# Antibody Fv designs against an archaeal ArnR1-like protein

An aspartate on a target loop was the most distinctive residue of this site: in the starting model, the antibody's heavy chain surrounded it with both positive and negative charges. The target was an ArnR1-like winged helix-turn-helix domain-containing protein from Archaea, and the binder was an antibody Fv.

Target sequence: MPYKNNPLSRRGSIMPKIDEILMLLKNNKWHDLKEITEKVEVSIDKLEHILSFLSEYDFIQLGLNQKKVKLKPHLFKFLTEIQQLEKVTSING

Starting design: VH: QVQLVQSGAEVKKPGASVKVSCKASGYSITSFNIHWVRQAPGQRLEWMGWILRRIGYTKYSQKFQGRVTITRDTSASTAYMELSSLRSEDTAVYYCAGEGKTKWSDTGLAYWGQGTLVTVSS VL: DIQMTQSPSTLSASVGDRVTITCRASQSIEGFLAWYQQKPGKAPKLLIYDVSKLQSGVPSRFSGSGSGTEFTLTISSLQPDDFATYYCQQYLDDIYTFGQGTKVEIK

Folding the sequences together gives this model.
């Protein structure tokens, strides 16, 4: 098990957070923005910036009060396929 | 101001295909998720499918899966809907519609083309 | 797919009447609901989205309410311009469905 100082955790502060957020949302359920900020350790301002980007690409749907978010089904299917590909490639690394 | 201008009316025989165009002016066609909705005479609105503005993924109503193809040409600022294996029950007005968006939400189908009558008769 | 059922199918009313149209979803749509007005020979026009938000340029006599599976469109005082067919439509997720329509006719 790698030590606390995982060098990948400090790269691209936005890109790893996007991945973490998408993994949290992959269960195709609604998630509170507060829950996401706590679990991913991201500020609400950064989260809103990321969600605005994801919304622009139609990857997410925001609840009407803008306090919760959910993946749209086509992205959920796409992420599932990427995870399967990552499992195949990771056995070589 | 967003305007969606559709191609003119068409008369087709059963078994043929039709391709209806929808040109955006004032904005690029990639500024909207473009939907296709049809309406047979005296009947309800029927959603056919959409093409996503950024990545160009398409989703079709199950009723039309296998017969409808939605595409776009971004250089021409135009979306297309092609319906194959036409039957008389495909006689309808075909609309393109643009999905409105705010920063945080969808706003329904805010922009509509004028409609294209497609008549299928033997 | 989520089914949308409107009632009534046809409604006769006079100018000045309060008109209420109901739309029911086969499952919760989380308030992703729009209302459209359509006049003969014309494209539909978006009136209301997100249950109760008026689209720009829509008169304030139109209002929407509801939650979960039950929604209403209300015209507080019917005007001559309001005789038309009205459709509800859900947009939860990535499949859109329309109700069958409600025609508002002059009595």
């Amino acid at each position: 098990m790698p030590y606390k100082n995982n060098p990948l955790s400090r790269r691209g502060s936005i890109m790893p957070k996007i991945d973490e957020i998408l993994m949290l949302l992959k269960n195709n359920k609604w998630h509170d923005l507060k829950e996401i900020t706590e679990k991913v350790e991201v500020s609400i301002d950064k989260l809103e910036h990321i969600l605005s980007f994801l919304s622009e690409y139609d990857f997410i749907q925001l609840g009407l009060n803008q306090k919760k978010v959910k993946l749209k089904p086509h992205l959920f299917k796409f992420l599932t396929e990427i995870q399967q590909l990552e499992k195949v490639t990771s056995i070589n690394g | 101001q967003v305007q969606l201008v559709q191609s003119g009316a068409e008369v087709k025989k059963p078994g043929a295909s039709v391709k209806v165009s929808c040109k955006a002016s004032g904005y690029s066609i990639t500024s909207f998720n473009i939907h296709w909705v049809r309406q047979a005479p005296g009947q309800r609105l029927e959603w056919m499918g959409w093409i996503l503005r950024r990545i160009g993924y398409t989703k079709y109503s199950q009723k039309f899966q296998g017969r409808v193809t939605i595409t776009r040409d971004t250089s021409a600022s135009t979306a297309y809907m092609e319906l194959s294996s036409l039957r008389s029950e495909d006689t309808a007005v075909y609309y393109c519609a643009g999905e409105g968006k705010t920063k945080w939400s969808d706003t329904g189908l805010a922009y509509w083309g004028q409609g294209t009558l497609v008549t299928v008769s033997s | 797919d989520i089914q949308m059922t409107q009632s009534p199918s046809t409604l006769s009313a006079s100018v000045g009447d309060r008109v209420t149209i109901t739309c029911r979803a086969s499952q919760s749509i989380e308030g992703f609901l729009a209302w459209y007005q359509q006049k003969p020979g014309k494209a539909p026009k978006l009136l209301i989205y997100d249950v109760s938000k008026l689209q720009s340029g829509v008169p304030s006599r139109f209002s929407g309410s509801g939650s979960g599976t039950e929604f209403t469109l209300t015209i507080s005082s019917l005007q001559p311009d309001d005789f038309a067919t009205y459709y509800c439509q859900q947009y939860l997720d990535d499949i859109y469905t329309f109700g069958q329509g409600t025609k508002v006719e002059i009595k």

All structures and binding outcomes here were computed, and none was measured. Numbering runs sequentially along each chain. Each design was made from and compared with the baseline, meaning the best design so far, initially the starting Fv.

## 1. Heavy-chain L52I

Heavy-chain L52, in CDR-H2, rested against target D58 and H74. Changing it to isoleucine left predicted binding about the same, and the baseline stayed. Isoleucine kept both contacts, suggesting that either isomer fitted. Changes elsewhere may have offset each other: heavy-chain Y57 reached target F78 and E81, while light-chain E30 lost its salt bridge to target K68.

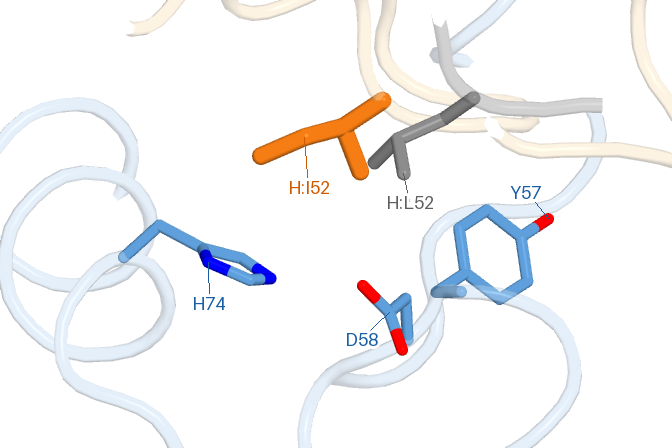
Heavy-chain L52I, with the old side chain gray, the new one orange, and target Y57, D58 and H74 blue. Throughout, dashed lines are the polar contacts of just the one model drawn; some don't hold up in repeat predictions, and the text doesn't count them.

## 2. Heavy-chain L52F and light-chain E30N

Phenylalanine replaced the same leucine, and asparagine replaced light-chain E30 of CDR-L1, which lay against target W30 and paired with K68. The design underperformed badly in silico and yielded no reliable pose. Crowding by the ring or loss of the salt bridge could have been responsible.

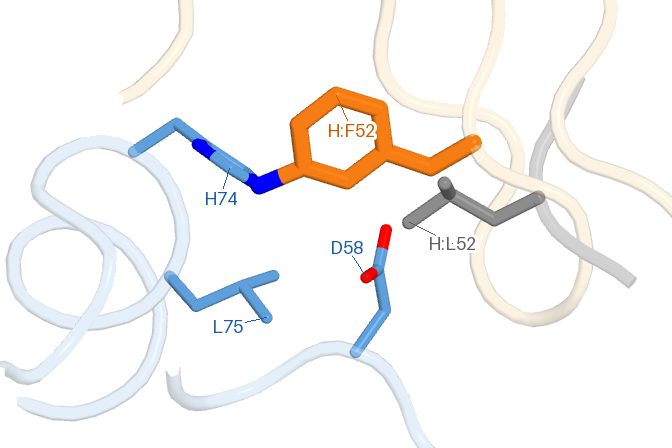
Heavy-chain L52F beside target D58, H74 and L75.

## 3. Heavy-chain R53Q and light-chain D50S

Heavy-chain R53, in CDR-H2, formed a salt bridge with target D58, lay against E56 and hydrogen-bonded to its backbone. Light-chain D50, in CDR-L2, touched target L64. With glutamine and serine in their places, predicted binding was much weaker, and the complex could not be modelled confidently. Losing the charge facing D58 was a plausible cause, though the two mutations were not separated.

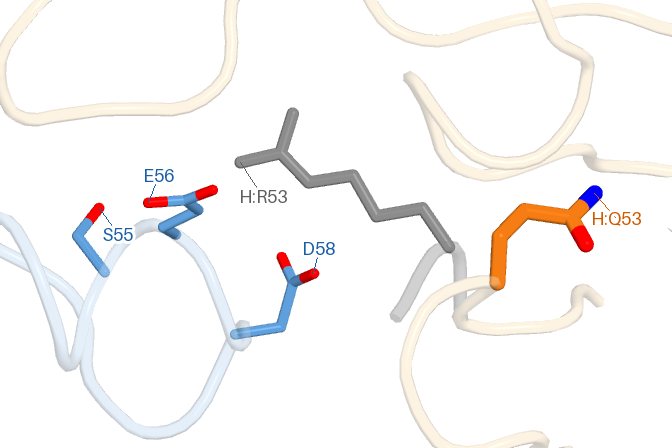
Heavy-chain R53Q laid onto the baseline pose, near target S55, E56 and D58.

## 4. Light-chain Y91R and D94N

Both mutations fell in CDR-L3, where the backbone of Y91 hydrogen-bonded to target Q61 and D94 touched target P73. The predicted effect was negative, and the pose was uncertain. Together they made the loop more positive, which may have suited the nearby target K70 and K72 poorly.

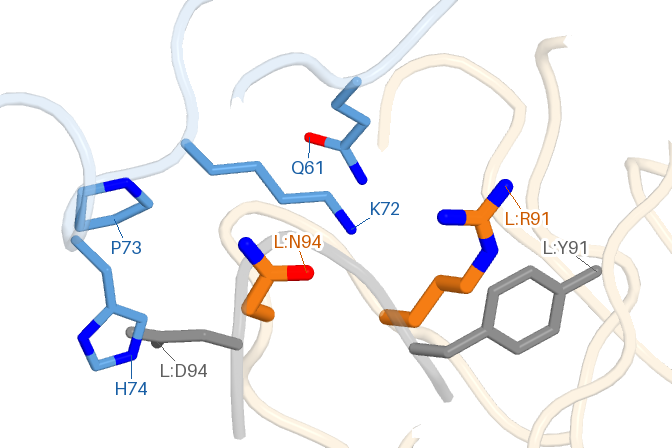
Light-chain Y91R and D94N with target Q61, K72, P73 and H74.

## 5. Heavy-chain R54S and light-chain D50I

Serine replaced heavy-chain R54 of CDR-H2, which lay along target E56 and Y57 and formed a salt bridge with E56. Isoleucine replaced light-chain D50 beside target L64. Predicted binding became far weaker, and no dependable pose emerged. Serine probably lacked the reach and charge to engage E56, but the light-chain mutation may also have contributed.

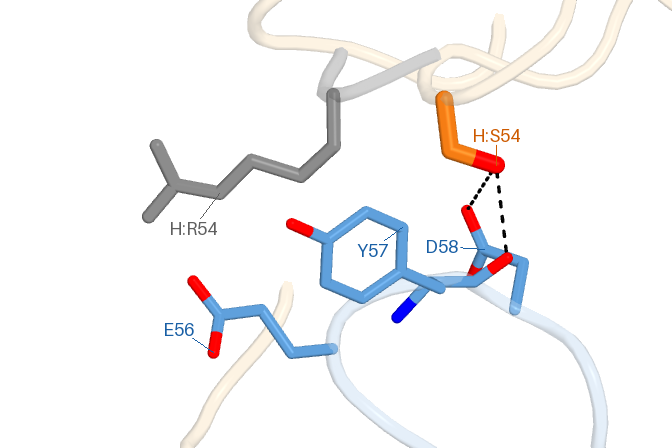
Heavy-chain R54S facing target E56, Y57 and D58.

## 6. Heavy-chain W104Y and light-chain L92E

Heavy-chain W104, in CDR-H3, packed against target E48, L62 and Q66, whereas light-chain L92, in CDR-L3, only grazed target W30 and Q61. Substituting tyrosine and glutamate had a strongly negative predicted effect and left the binding geometry unresolved. The smaller ring may have covered less surface, or the new charge may have fitted poorly beside W30.

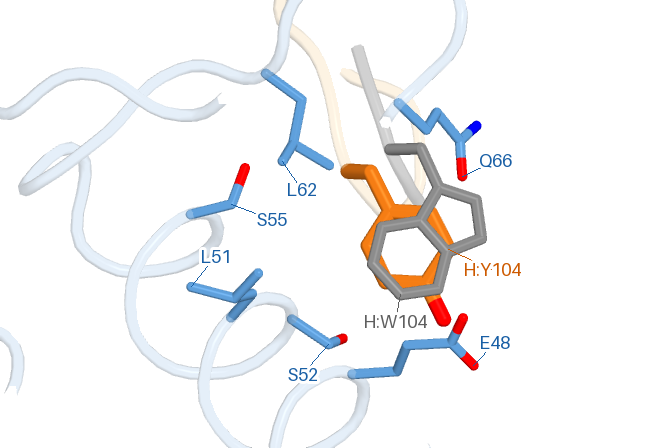
Heavy-chain W104Y among target E48, L51, L62 and Q66.

## 7. Light-chain L92V

Light-chain L92, with its faint contact to target W30 and Q61, was shortened to valine. This design underperformed the baseline by a wide margin in silico, without a trustworthy pose. The sparse original contacts did not explain so large a loss; valine's branching near the backbone may have altered the loop.

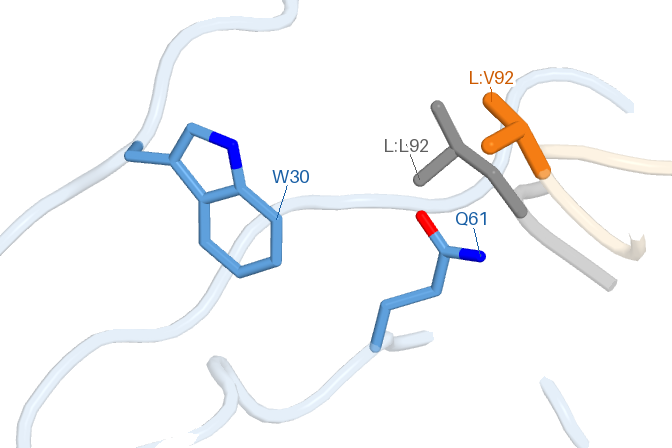
Light-chain L92V next to target W30 and Q61.

## 8. Heavy-chain R53S

Serine replaced the arginine that engaged target D58 and E56. Predicted binding was much weaker, and the Fv could not be placed with confidence. This single mutation suggested that the long, positive side chain mattered in its own right.

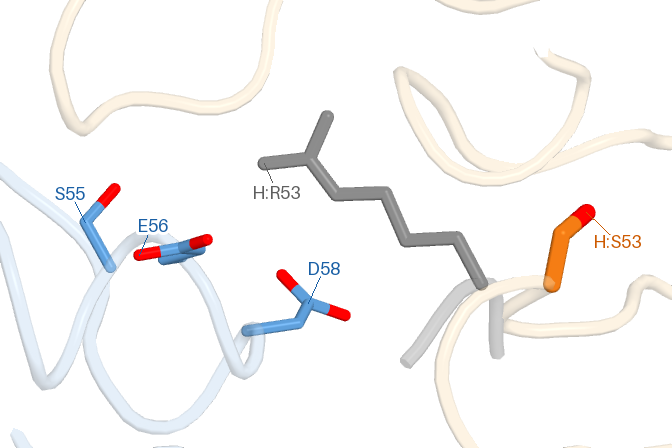
Heavy-chain R53S opposite target S55, E56 and D58.

## 9. Light-chain Y91H

Light-chain Y91, which bonded to target Q61 through its backbone, became histidine. The predicted effect was neutral, and the mutation was not kept. Histidine made no consistent target contact, and light-chain packing on target L64 was lost, while heavy-chain K101 gained contacts with target S55 and E56. The tyrosine side chain therefore seemed dispensable.

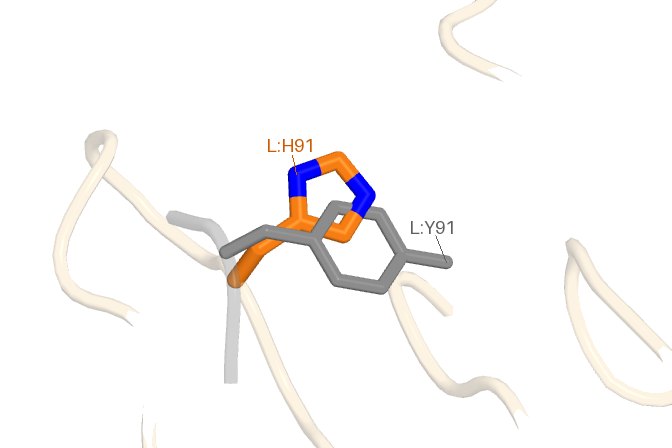
Light-chain Y91H, with no target residue near enough to be drawn.

## 10. Light-chain L92H

Histidine took the place of the leucine that brushed target W30 and Q61. The predicted effect was strongly negative, with no convincing pose. As with valine, the contacts offered little explanation, although leucine's particular shape may have supported CDR-L3.

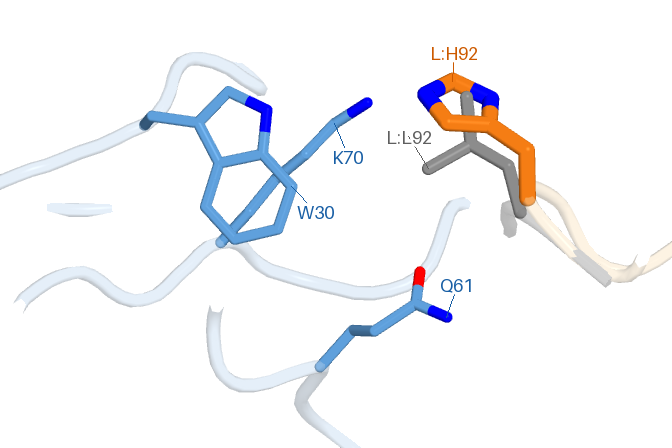
Light-chain L92H overlaid on the baseline pose, with target W30, Q61 and K70.

## 11. Heavy-chain R53D and light-chain D50V

Aspartate replaced the arginine paired with target D58, and valine replaced the aspartate touching target L64. In silico, the design underperformed severely and gave no clear pose. An acid facing target E56 and D58 was likely repelled, consistent with the other losses at heavy-chain position 53. Valine's share remained unknown.

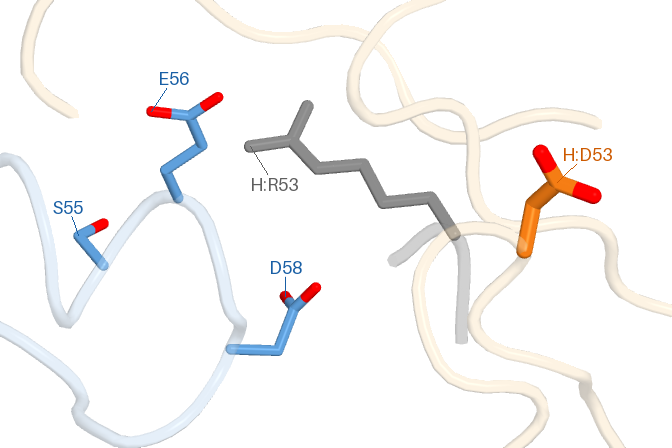
Heavy-chain R53D placed on the baseline pose, near target S55, E56 and D58.

## 12. Heavy-chain Y57Q

Heavy-chain Y57, in CDR-H2, packed against target H74. With glutamine there, predicted binding was weaker. The new side chain only skimmed H74, probably because it lacked the ring's broad packing surface.

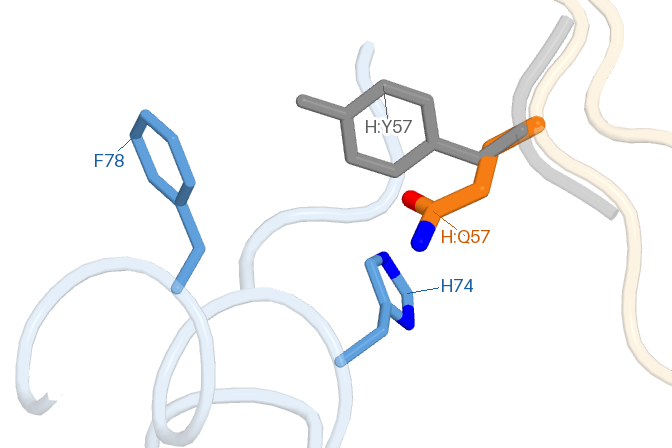
Heavy-chain Y57Q beside target H74 and F78.

## 13. Heavy-chain K103H

Heavy-chain K103, in CDR-H3, made only glancing contact with target S52. Histidine had a large negative predicted effect and left the pose in doubt. That contact could not account for the result; a change in charge or loop shape might have.

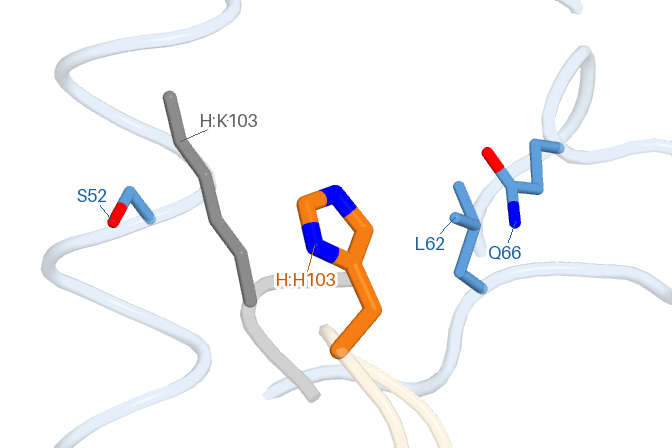
Heavy-chain K103H with target S52, L62 and Q66.

## 14. Heavy-chain R54L

Leucine replaced the arginine that paired with target E56 and lay against target Y57. Predicted binding was far weaker, and no reliable complex emerged. Hydrophobic bulk apparently could not substitute for the salt bridge. The starting design was still the baseline.

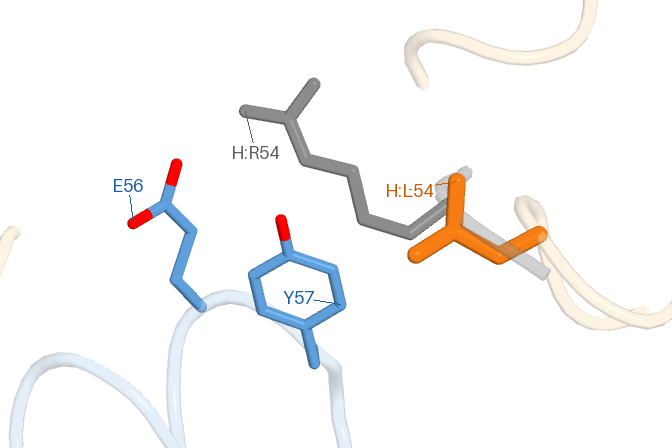
Heavy-chain R54L facing target E56 and Y57.

## 15. Heavy-chain R54K and light-chain F32L

The same arginine became lysine, while light-chain F32 of CDR-L1, which touched target W30, Q61 and L64, became leucine. The design outperformed the baseline in silico, and both mutations were carried forward.

Lysine preserved the salt bridge to target E56 and the packing on target Y57, supporting a need for positive charge there. Leucine kept W30 and Q61 but released L64. Elsewhere, the backbone of heavy-chain W104 bonded to target S55 and light-chain L92 settled against target W30, while light-chain E30 and D50 lost contact with target K68 and L64, respectively. The smaller side chains may have allowed a better fit, but neither mutation could be credited alone.

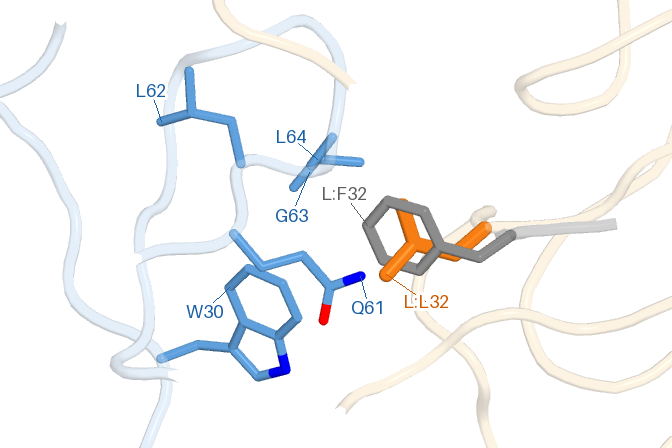
Light-chain F32L near target W30, Q61 and L64.

## 16. Heavy-chain Y57R and light-chain D93N

Arginine replaced the tyrosine on target H74. Asparagine replaced light-chain D93 of CDR-L3, which formed a salt bridge with target K70, touched P73 and bonded through its backbone to Q61. Predicted binding was much weaker than for the new baseline.

Arginine scarcely reached H74. Asparagine kept Q61 and P73, but its salt bridge became a hydrogen bond. Lost aromatic packing, lost charge pairing or both probably outweighed added contacts, including those of heavy-chain W104 with target L33 and L51.

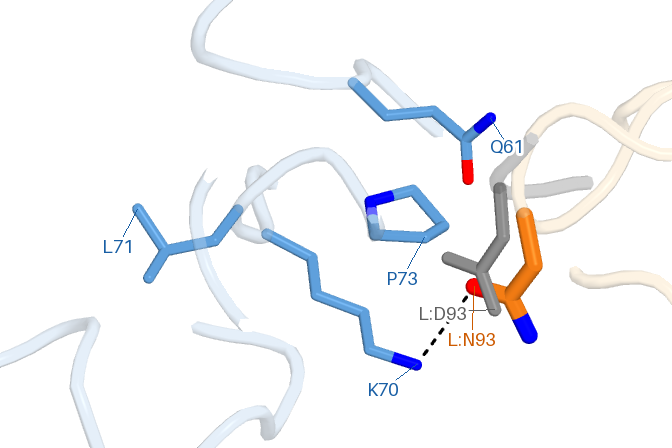
Light-chain D93N with target Q61, K70, L71 and P73.

## 17. Heavy-chain D106L

Heavy-chain D106, in CDR-H3, formed a salt bridge with target K72 but also sat close to the like-charged D58. Mutating it to leucine had a positive predicted effect, and this design became the baseline.

Leucine hardly touched either residue, so relief of repulsion probably outweighed the lost salt bridge. The interface also shifted: heavy-chain Y57 gained target F78 and E81, and the backbone of heavy-chain K103 bonded to target S55. Heavy-chain N33 and L52 lost their contacts with D58, and heavy-chain K54 its packing on target E56.

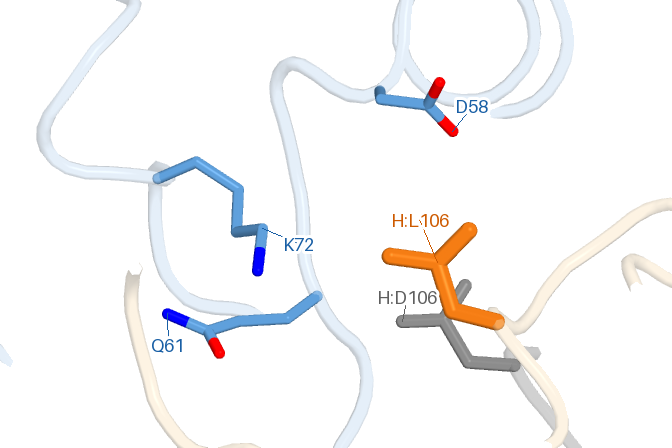
Heavy-chain D106L beside target D58, Q61 and K72.

## The final design

The best design combined heavy-chain R54K and D106L with light-chain F32L. It far outperformed the start in silico, although its modelled interface was only moderately confident.

Final sequence: VH: QVQLVQSGAEVKKPGASVKVSCKASGYSITSFNIHWVRQAPGQRLEWMGWILRKIGYTKYSQKFQGRVTITRDTSASTAYMELSSLRSEDTAVYYCAGEGKTKWSLTGLAYWGQGTLVTVSS VL: DIQMTQSPSTLSASVGDRVTITCRASQSIEGLLAWYQQKPGKAPKLLIYDVSKLQSGVPSRFSGSGSGTEFTLTISSLQPDDFATYYCQQYLDDIYTFGQGTKVEIK

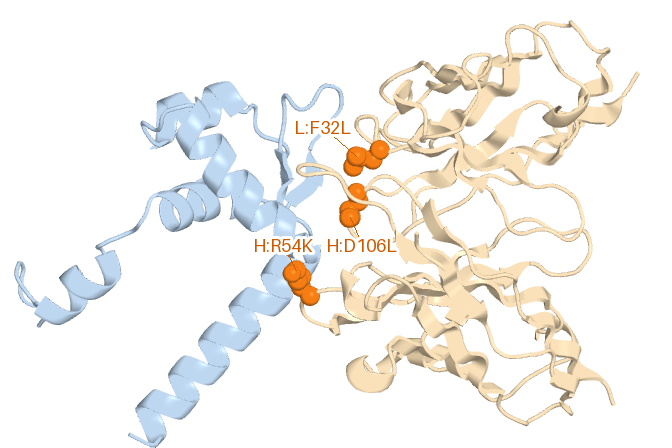
The final complex, with the target pale blue, the binder pale orange and the mutated side chains as orange spheres.

## What this target wanted from a binder

At target E56 and D58, the predictions favored long, positive side chains: arginine at heavy-chain position 53 and lysine or arginine at 54, with heavy-chain K101 also pairing with D58. At heavy-chain position 106, nearby, they preferred neutral leucine to aspartate. Acids appeared better placed at light-chain E30, D93 and D94, opposite target K68, K70 and K72, though none was mutated alone.

Aromatic side chains supplied much of the modelled packing, with heavy-chain Y57 on target K77, F78 and E81, and heavy-chain W104 across target E48, L51, S52, L62 and Q66. Light-chain L32 and L92 rested on target W30.

The predictions argued against removing the positive charges of CDR-H2 or the ring of heavy-chain Y57 and, less certainly, against shrinking heavy-chain W104. They also favored keeping light-chain L92 and heavy-chain K103, where slight contact with the target did not mean tolerance of mutation.